Substitutions in an antibody Fv against a Coxiellaceae FeoC domain protein

The target is the transcriptional regulator HTH-type FeoC domain-containing protein from Coxiellaceae.

Target sequence: MLLSLKDFLKKRKTISLQELTSYFCKNPQIIRCMLEHWIRKGKVSRLIIKSVSCNNNKRCQSCLSQISETYQWIDKQT

Starting Fv, with heavy (HC) and light (LC) chains each numbered sequentially: VH: EVQLVESGGGLVQPGRSLRLSCTASGFSILYVFISWVRQAPGKGLEWVAEILSDGDEAHTEYAESVKGRFTISRDDSKSIVYLQMNSLRTEDTALYYCTRAGMLPVPGGGYSYSAMDVWGKGTTVTVSS VL: DIQMTQSPSSVSASVGDRVTITCRASQSISNYLNWYQQKPGKAPKLLIYAASTLYSGVPSRFSGSGSGTDFTLTISSLQPEDFASYFCQQNLRYPLTFGGGTKVEME

The predicted pose of the binder on its target:
């Protein structure tokens, strides 16, 4: 699974954890562990994308933080 | 209970070999990092080797100081990780810990992160004439 | 390789003191920084991971901060059980590397 995960990410360049868990039909923690290995090898980076949804109130603003876990293939360049 | 127990340490002469064992209980050694970390007497911590297995493939990494001399391996059926130490040198004298790095939740981050959350008590290796 | 430089190498402190330990990476490691506590004759224990997240069961007097190259472990009010050695560790890249350690001892 480690090599097939690497190859899949190399082809897709950027993919969410949700899509990876759906494709491989594995527990998210298993996928994360495998990705951690490829991060340490310098092949993959983890991107935590935080989106903020704010209520538009005249007197106060409340914001809800949304977090997306995305993984990116690192292309080596000279 | 999650536990790691090291064994196989001892006193050996330079140039000889030892095999350390790390017996895991309370968890599967698949899909987790198992590492060896050593500590020379009165010194700091040094990462030595690591193995990650998915049952089909096992990926290994080594510190430069032990590469070519040490081999990390596993026996999934016995839940044991081994460290074969060949061509031992006096500078390999240390207390050798087995560690597990699990995927730990990061609150507010929405993701998980690997850190060495389980340590054994260690097994002592002394390389001396 | 990523070298971890930890300072001070030792500190003498009293119960109730605020203790600050620093760790510097030779290149950016983002938040891939862990802190461990080691008492004499014992194995290390995880305190903080991902630079600032407290491990389960760790008292709130411990806190971690920093990102990139400069990291700090703070003990807000030192307790008798906190006299120990502390190590930082990066896990962004192989080889995994530890700082040299900081011994916190009774004044």
């Amino acid at each position: 699974m480690l090599l097939s995960l690497k190859d899949f990410l190399k082809k897709r360049k950027t993919i969410s954890l949700q899509e990876l868990t759906s494709y491989f039909c594995k527990n998210p923690q298993i996928i994360r562990c495998m990705l951690e290995h490829w991060i340490r090898k310098g092949k993959v980076s983890r991107l935590i994308i935080k989106s903020v949804s704010c209520n538009n109130n005249k007197r106060c603003q409340s914001c809800l933080s949304q977090i997306s876990e995305t993984y990116q293939w690192i292309d080596k360049q000279t | 209970e999650v536990q790691l127990v090291e064994s196989g340490g001892g006193l050996v002469q330079p140039g000889r070999s030892l095999r350390l064992s790390c017996t895991a209980s309370g968890f599967s050694i698949l899909y987790v990092f198992i590492s060896w970390v050593r500590q020379a007497p009165g010194k700091g911590l040094e990462w030595v080797a690591e193995i990650l297995s998915d049952g089909d493939e096992a990926h290994t990494e080594y510190a430069e100081s032990v590469k070519g001399r040490f081999t990390i391996s596993r026996d999934d059926s016995k839940s044991i990780v081994y460290l074969q130490m060949n061509s031992l040198r006096t500078e390999d004298t240390a207390l050798y810990y087995c560690t597990r790095a699990g995927m730990l939740p990061v609150p507010g981050g929405g993701y998980s992160y690997s850190a060495m959350d389980v340590w054994g008590k260690g097994t002592t290796v002394t390389v001396s004439s | 390789d990523i070298q971890m430089t930890q300072s001070p190498s030792s500190v003498s402190a009293s119960v109730g003191d605020r203790v600050t330990i620093t760790c510097r990476a030779s290149q950016s490691i983002s938040n891939y920084l862990n802190w461990y506590q080691q008492k004499p004759g014992k194995a290390p224990k995880l305190l903080i991971y991902a630079a600032s997240t407290l491990y389960s069961g760790v008292p709130s007097r411990f806190s971690g901060s920093g990102s990139g190259t400069d990291f700090t472990l703070t003990i807000s009010s030192l307790q008798p059980e906190d006299f120990a050695s502390y190590f930082c560790q990066q896990n962004l890249r192989y080889p995994l590397t530890f700082g040299g350690g900081t011994k916190v001892e009774m004044e």

All structures and effects below are predictions from a model, not measurements, and real binding may differ.

Round 1 tries LC Y94H in CDR-L3. The tyrosine hydrogen bonds to target His37, lies against His37, Arg40 and Lys41, and shares a backbone hydrogen bond with Arg40. Here Y94H sharply lowers predicted binding, so the starting Fv remains the template, meaning the best design so far. The model cannot place the variant reliably. Histidine may be too short and polar to cover this stretch of target helix.

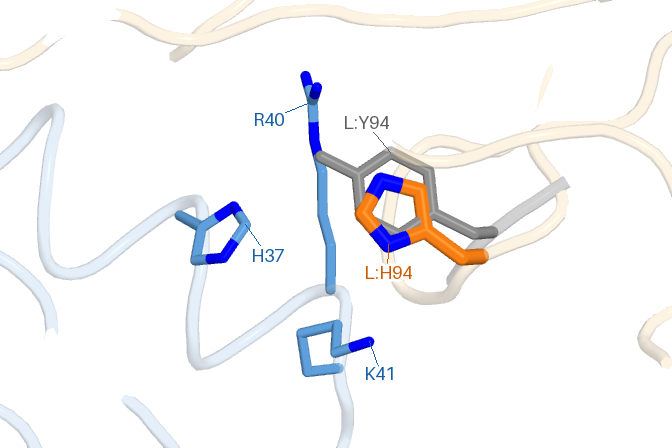
LC Y94H with the old side chain in gray, the new one in orange, and target His37, Arg40 and Lys41 in blue. Throughout, dashed lines are the polar contacts of just the one model drawn; the text counts only contacts that most of the models share.

Round 2 makes HC F33N in CDR-H1, where the phenyl ring rests on target Cys33, Glu36, His37 and Arg40. The predicted binding outlook is strongly negative. No dependable pose emerges, probably because a small amide cannot replace a ring that spans neighboring helical turns.

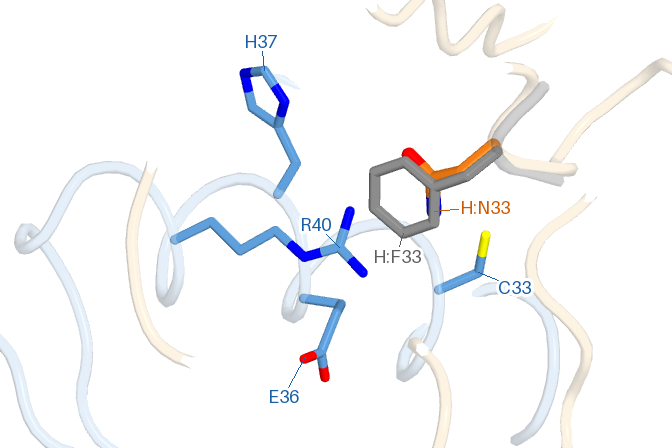
HC F33N beside target Cys33, Glu36, His37 and Arg40.

Round 3 tests HC G110T in CDR-H3, at a glycine whose backbone hydrogen bonds to target Arg32. Set against the template, the variant is a stronger predicted binder, and it becomes the new template. The backbone bond persists, while HC Asp54 shifts its packing from target Met34 to Met1. Threonine may stiffen the loop, but the contacts alone do not explain the gain.

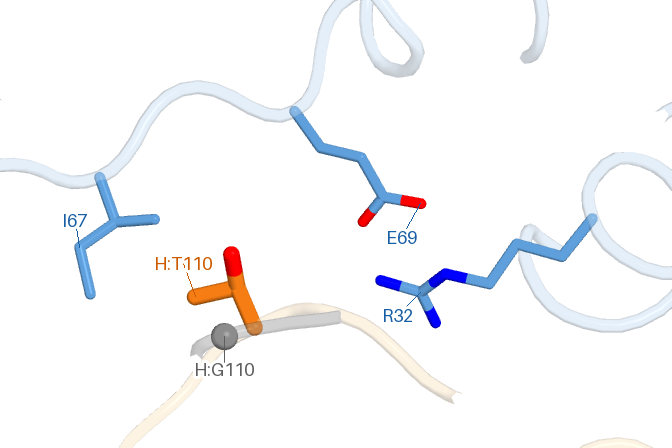
HC G110T near target Arg32, Ile67 and Glu69.

Round 4 combines HC T110Y, LC N91D and LC Y94Q. HC Thr110 has the backbone bond to target Arg32, LC Asn91 grazes target Glu36 and Arg40, and LC Tyr94 covers target His37, Arg40 and Lys41. Here the combination greatly reduces modelled binding and is dropped. The pose is uncertain, and although losing LC Tyr94 is a plausible cause, the effects cannot be separated.

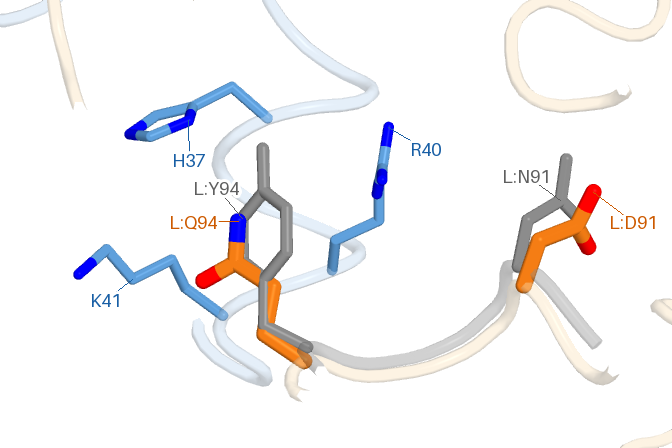
LC Y94Q and LC N91D with target His37, Arg40 and Lys41.

Round 5 makes LC Y94D alone, replacing the ring on target His37, Arg40 and Lys41 with a short acid. The computed binding outlook is very unfavorable. Aspartate keeps the Arg40 contacts and forms a salt bridge with Lys41, but loses His37 entirely. The new charge pair apparently cannot pay for the missing ring and its hydrogen bond.

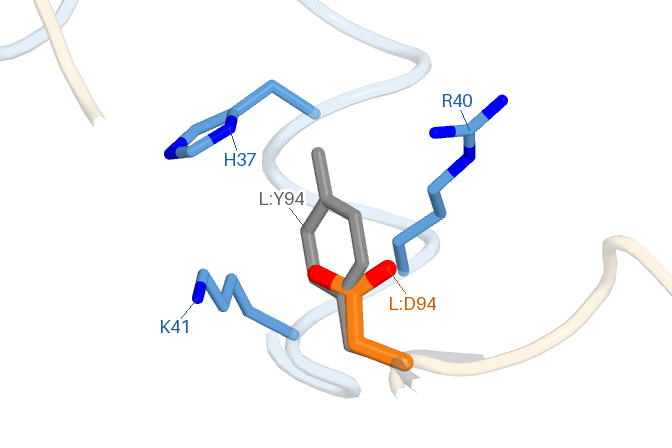
LC Y94D facing target His37, Arg40 and Lys41.

Round 6 tries HC S28T, at a CDR-H1 serine with no consistent target contact. The variant is predicted to bind about as well as the template, which stays unchanged. Threonine does not engage the target either, so its extra methyl presumably has little to act on.

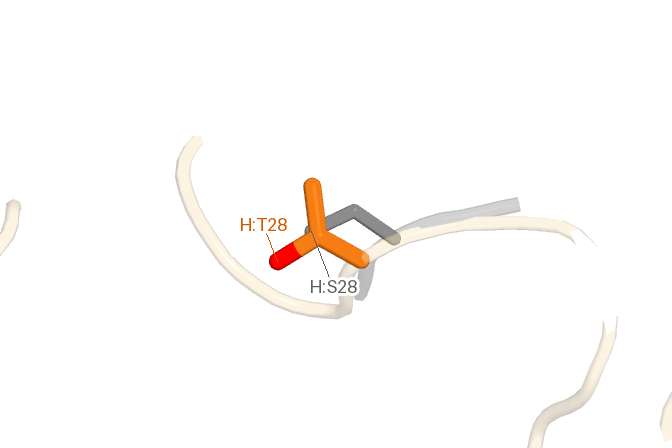
HC S28T, with no target residue near enough to draw.

Round 7 brings together HC G109A, HC Y113D and LC R93N. The HC residues only brush target Ile67 and Arg46, respectively, while LC Arg93 hydrogen bonds to the backbone of target Ile39 and lies against Gly42. Here the set lowers expected binding steeply. The model settles on no trustworthy pose. Shortening LC Arg93 could cost its hydrogen bond, but either CDR-H3 substitution could also be responsible.

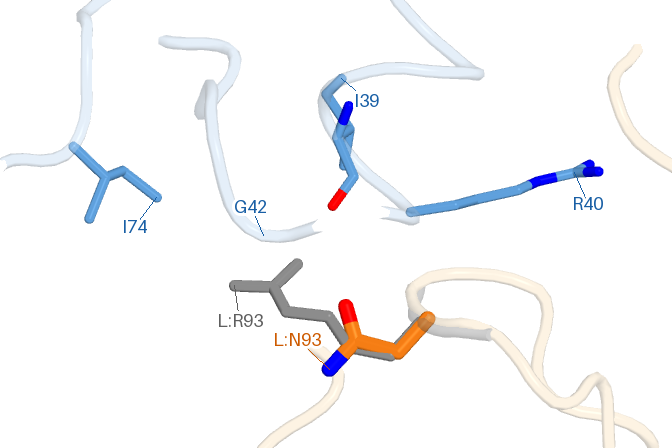
LC R93N, overlaid on the template's pose, with target Ile39, Arg40, Gly42 and Ile74.

Round 8 tests HC M103E in CDR-H3. The methionine packs against target Arg32, Cys33 and Glu36, and its backbone hydrogen bonds to Gln29. The predicted outlook for binding is negative. Glutamate still reaches Arg32 and Cys33, but loses the Gln29 bond and sits close to Glu36. Repulsion between the acids is the likely problem, despite the nearby arginine.

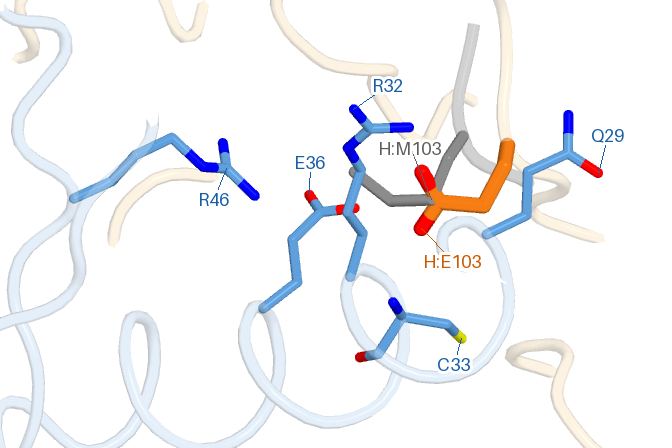
HC M103E among target Gln29, Arg32, Cys33, Glu36 and Arg46.

Round 9 makes LC N91Q in CDR-L3, lengthening a side chain that only skims target Glu36 and Arg40. Compared with the template, the variant is a weaker predicted binder. Glutamine now packs against Arg40, so the contacts do not explain the drop. It may crowd an arginine already held by HC Glu50, HC Ser114 and LC Leu96.

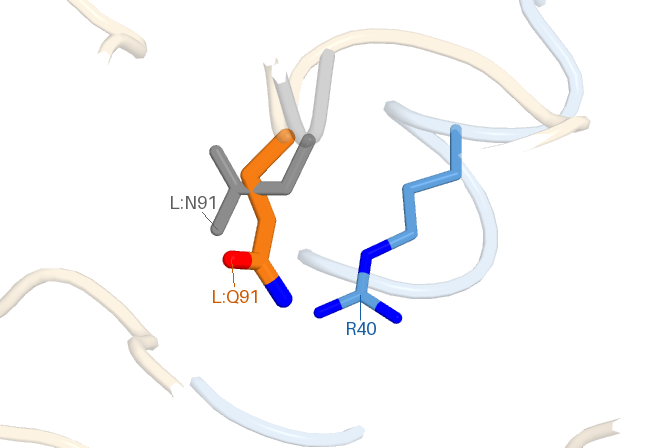
LC N91Q next to target Arg40.

Round 10 combines HC F33Q, HC L52Y and LC R93W. HC Phe33 lies along the target helix from Cys33 to Arg40, HC Leu52 in CDR-H2 meets target Leu2, Met34 and His37, and LC Arg93 reaches target Ile39 and Gly42. Here predicted binding falls a long way. The variant has no reliable placement. Losing HC Phe33 might suffice, as round 2 suggests, though the bulky new rings could contribute.

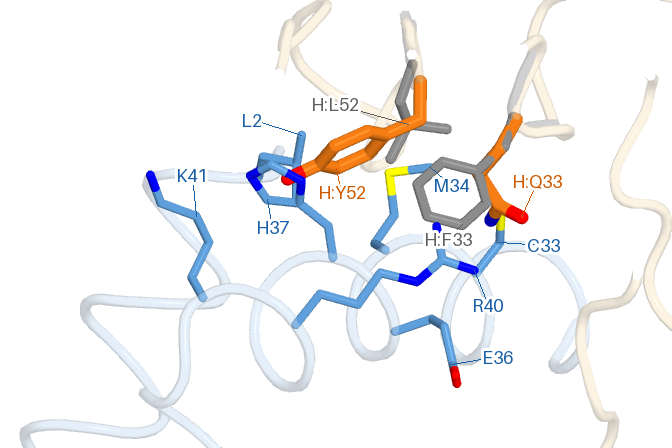
HC L52Y and HC F33Q, overlaid on the template's pose, with target Leu2, Cys33, Met34, His37 and Arg40.

Round 11 tries HC Y111T in CDR-H3, where tyrosine leans on the target's strand residues Ile48 and Glu69. The variant is a stronger modelled binder than the template and replaces it. Threonine keeps Ile48, packs against Arg46 and hydrogen bonds to Glu69, although HC Thr110 loses its backbone bond to target Arg32. A hydroxyl held close to the backbone seems to suit this partly charged surface better than a large ring.

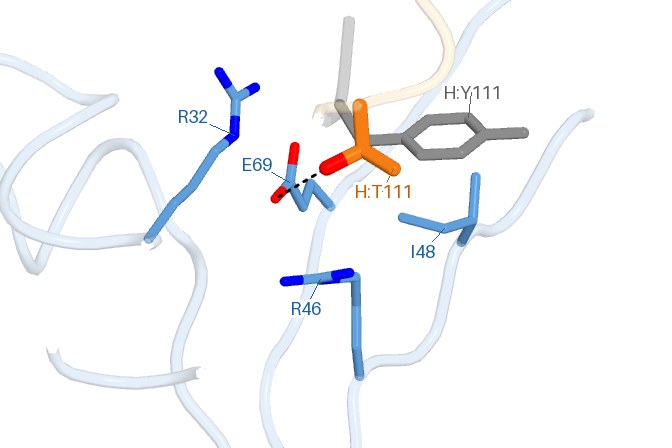
HC Y111T with target Arg32, Arg46, Ile48 and Glu69.

Round 12 makes HC Y31D, HC G108M and LC Y94L. HC Tyr31 in CDR-H1 covers target Met1, Ile30 and Met34, HC Gly108 has no lasting contact, and LC Tyr94 holds target His37, Arg40 and Lys41. The predicted binding outlook is strongly negative. HC Asp31 loses Met1, HC Met108 just reaches target Ile67, and LC Leu94 retains only Arg40. A backbone bond from LC Asn91 to Arg40 also goes. Removing the tyrosines probably matters most, though neither is isolated here.

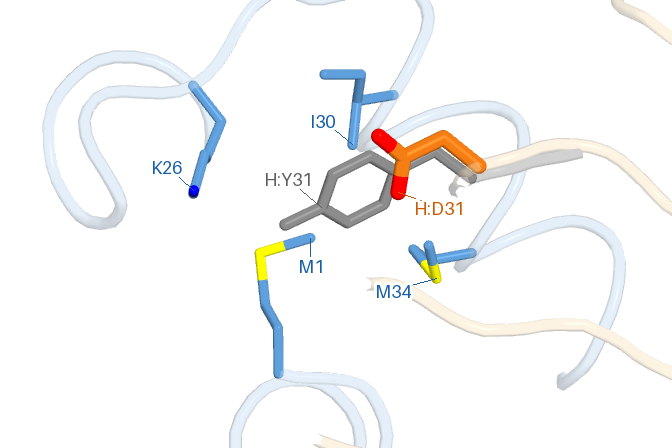
HC Y31D beside target Met1, Lys26, Ile30 and Met34.

Round 13 tests HC Y31G alone, removing the side chain that covers target Met1, Ile30 and Met34. Here Y31G lowers predicted binding. Glycine makes only glancing contact with Ile30, Cys33 and Met34. HC Thr111 gains packing on target Glu69, but this apparently does not make up for uncovering a hydrophobic patch.

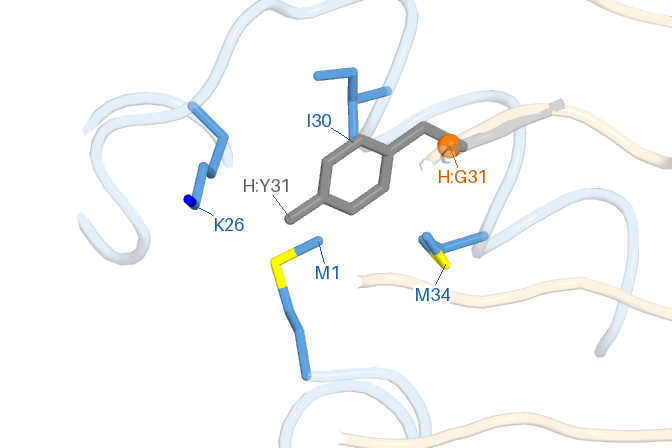
HC Y31G beside target Met1, Lys26, Ile30 and Met34.

Round 14 combines HC S53I in CDR-H2 with HC G108S and HC G109L in CDR-H3. The serine grazes target Met34, and neither glycine holds a steady contact. The computed binding outlook is positive, and all three enter the template. HC Ile53 makes no stable contact, HC Ser108 brushes target Ile67, and HC Leu109 brushes Ile48 and Ile67. Elsewhere, HC Tyr113 gains packing on target Arg46 and HC Ser114 gains hydrogen bonds to target Glu36, while HC Glu57 and HC His59 let go of target Leu3 and Trp38, respectively. Replacing the glycines may settle CDR-H3 into a better shape, but no single substitution can take the credit.

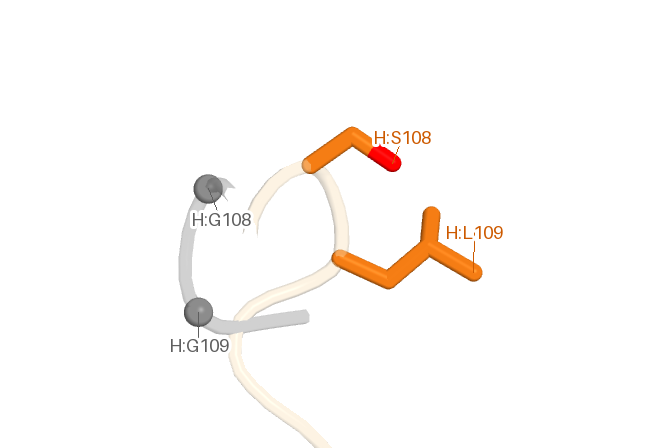
HC G109L and HC G108S, with the old binder overlaid on the new pose and no target residue near enough to draw.

Round 15 tries HC S112P in CDR-H3. The serine hydrogen bonds to target Gln29 and, through its backbone, to Arg46. Set against the template, the variant is a much weaker predicted binder. Proline touches Gln29 and Arg32 but makes neither bond, and HC Met103 loses its packing on target Arg32, Cys33 and Glu36. Proline has no hydroxyl or backbone NH, and its ring probably distorts the loop as well.

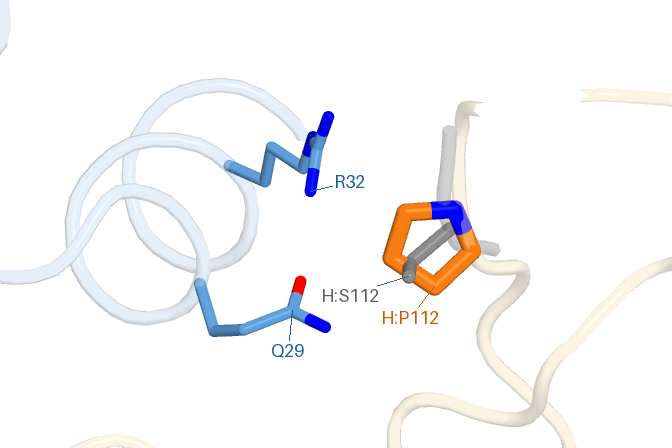
HC S112P near target Gln29 and Arg32.

Round 16 makes LC Y94Q on its own, again replacing the ring on target His37, Arg40 and Lys41. Here Y94Q reduces expected binding. Glutamine keeps Arg40 and Lys41 but misses His37, the likely cost. CDR-H3 contacts also shift, with HC Ser112 and HC Tyr113 releasing target Arg46 while HC Met103 regains its backbone bond to target Gln29.

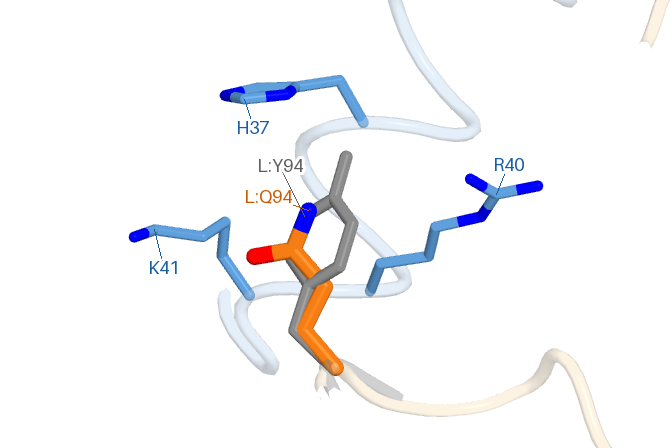
LC Y94Q with target His37, Arg40 and Lys41.

Round 17 tests HC I53A, trimming a side chain that has no regular contact with the target. The predicted binding outlook is neutral, and the template keeps isoleucine. Alanine is equally uninvolved, which suggests that the gain in round 14 owes more to the CDR-H3 pair than to bulk at this position.

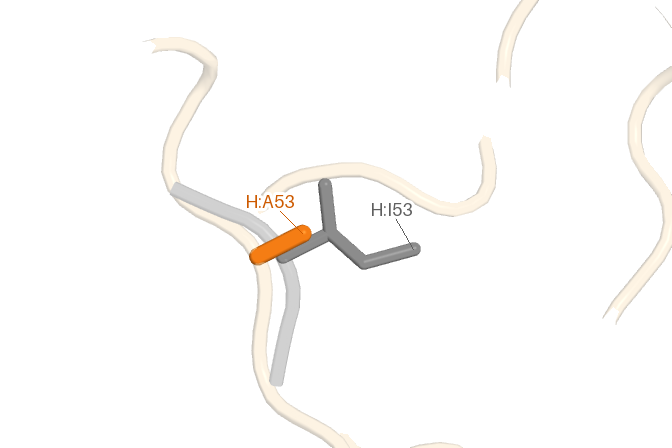
HC I53A, with no target residue within drawing range.

Round 18 tries LC Y94E, putting a longer acid where tyrosine meets target His37, Arg40 and Lys41. The variant is a weaker modelled binder than the template and is not kept. Like aspartate, glutamate holds Arg40 and forms a salt bridge with Lys41 but leaves His37 unattended. HC Ser114 also loses its hydrogen bonds to target Glu36. The position appears to need tyrosine's reach and broad face more than a complementary charge.

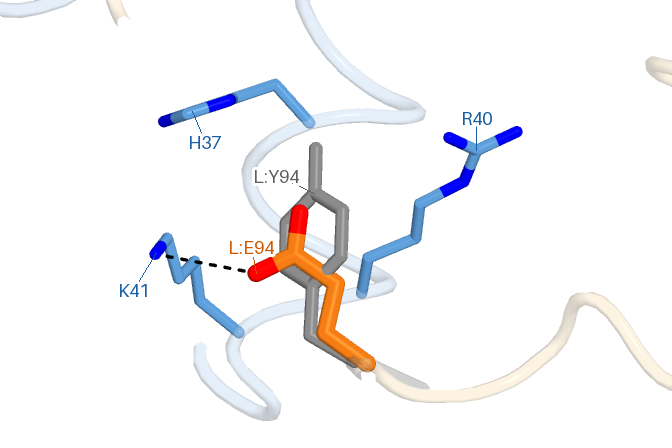
LC Y94E facing target His37, Arg40 and Lys41.

The best design overall is the round 14 template, carrying HC S53I, G108S, G109L, G110T and Y111T with an unchanged LC. It is predicted to bind far better than the starting Fv, and its interface is modelled with confidence.

Its sequence is: VH: EVQLVESGGGLVQPGRSLRLSCTASGFSILYVFISWVRQAPGKGLEWVAEILIDGDEAHTEYAESVKGRFTISRDDSKSIVYLQMNSLRTEDTALYYCTRAGMLPVPSLTTSYSAMDVWGKGTTVTVSS VL: DIQMTQSPSSVSASVGDRVTITCRASQSISNYLNWYQQKPGKAPKLLIYAASTLYSGVPSRFSGSGSGTDFTLTISSLQPEDFASYFCQQNLRYPLTFGGGTKVEME

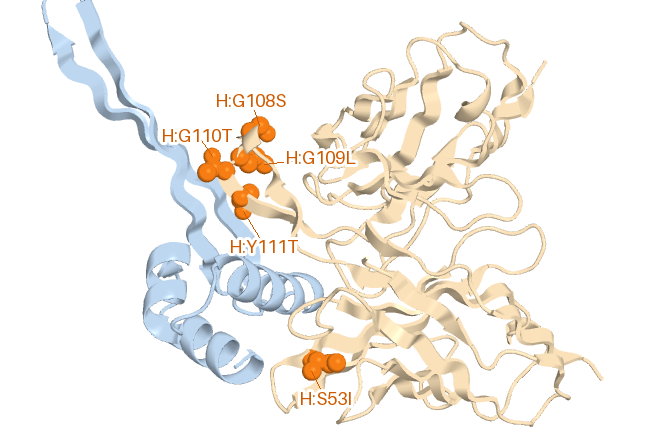
The whole final complex, with the target in pale blue, the binder in pale orange and side chains that differ from the start as orange spheres.

For this target, the predictions favor aromatic cover along the helix from Gln29 to Lys41. That means phenylalanine at HC 33, tyrosine at LC 94 to pack against and hydrogen bond with target His37, and tyrosine at HC 31 over target Met1, Ile30 and Met34. HC 103, beside target Glu36, does better with an uncharged methionine than with an acid.

Around that core, the modelled interface pairs HC Glu50 and HC Glu61 with target Arg40 and Lys41, bonds HC Asp54 and LC Arg93 to the target backbone, and adds packing from HC Leu52, HC His59, LC Tyr32 and LC Leu96. None of these is varied alone, so their individual worth is less certain. In CDR-H3, the predictions favor small hydroxyl side chains at HC 111, 112 and 114, which hydrogen bond to target Gln29, Arg32, Glu36, Arg40 and Glu69, and a less glycine-rich stretch at HC 108 to 110.

They argue against trading the core rings for smaller or charged residues, even when a salt bridge results, and against glutamate at HC 103, proline at HC 112 and glutamine at LC 91. HC 28 and HC 53 tolerate the single substitutions tried but show no predicted gain from them.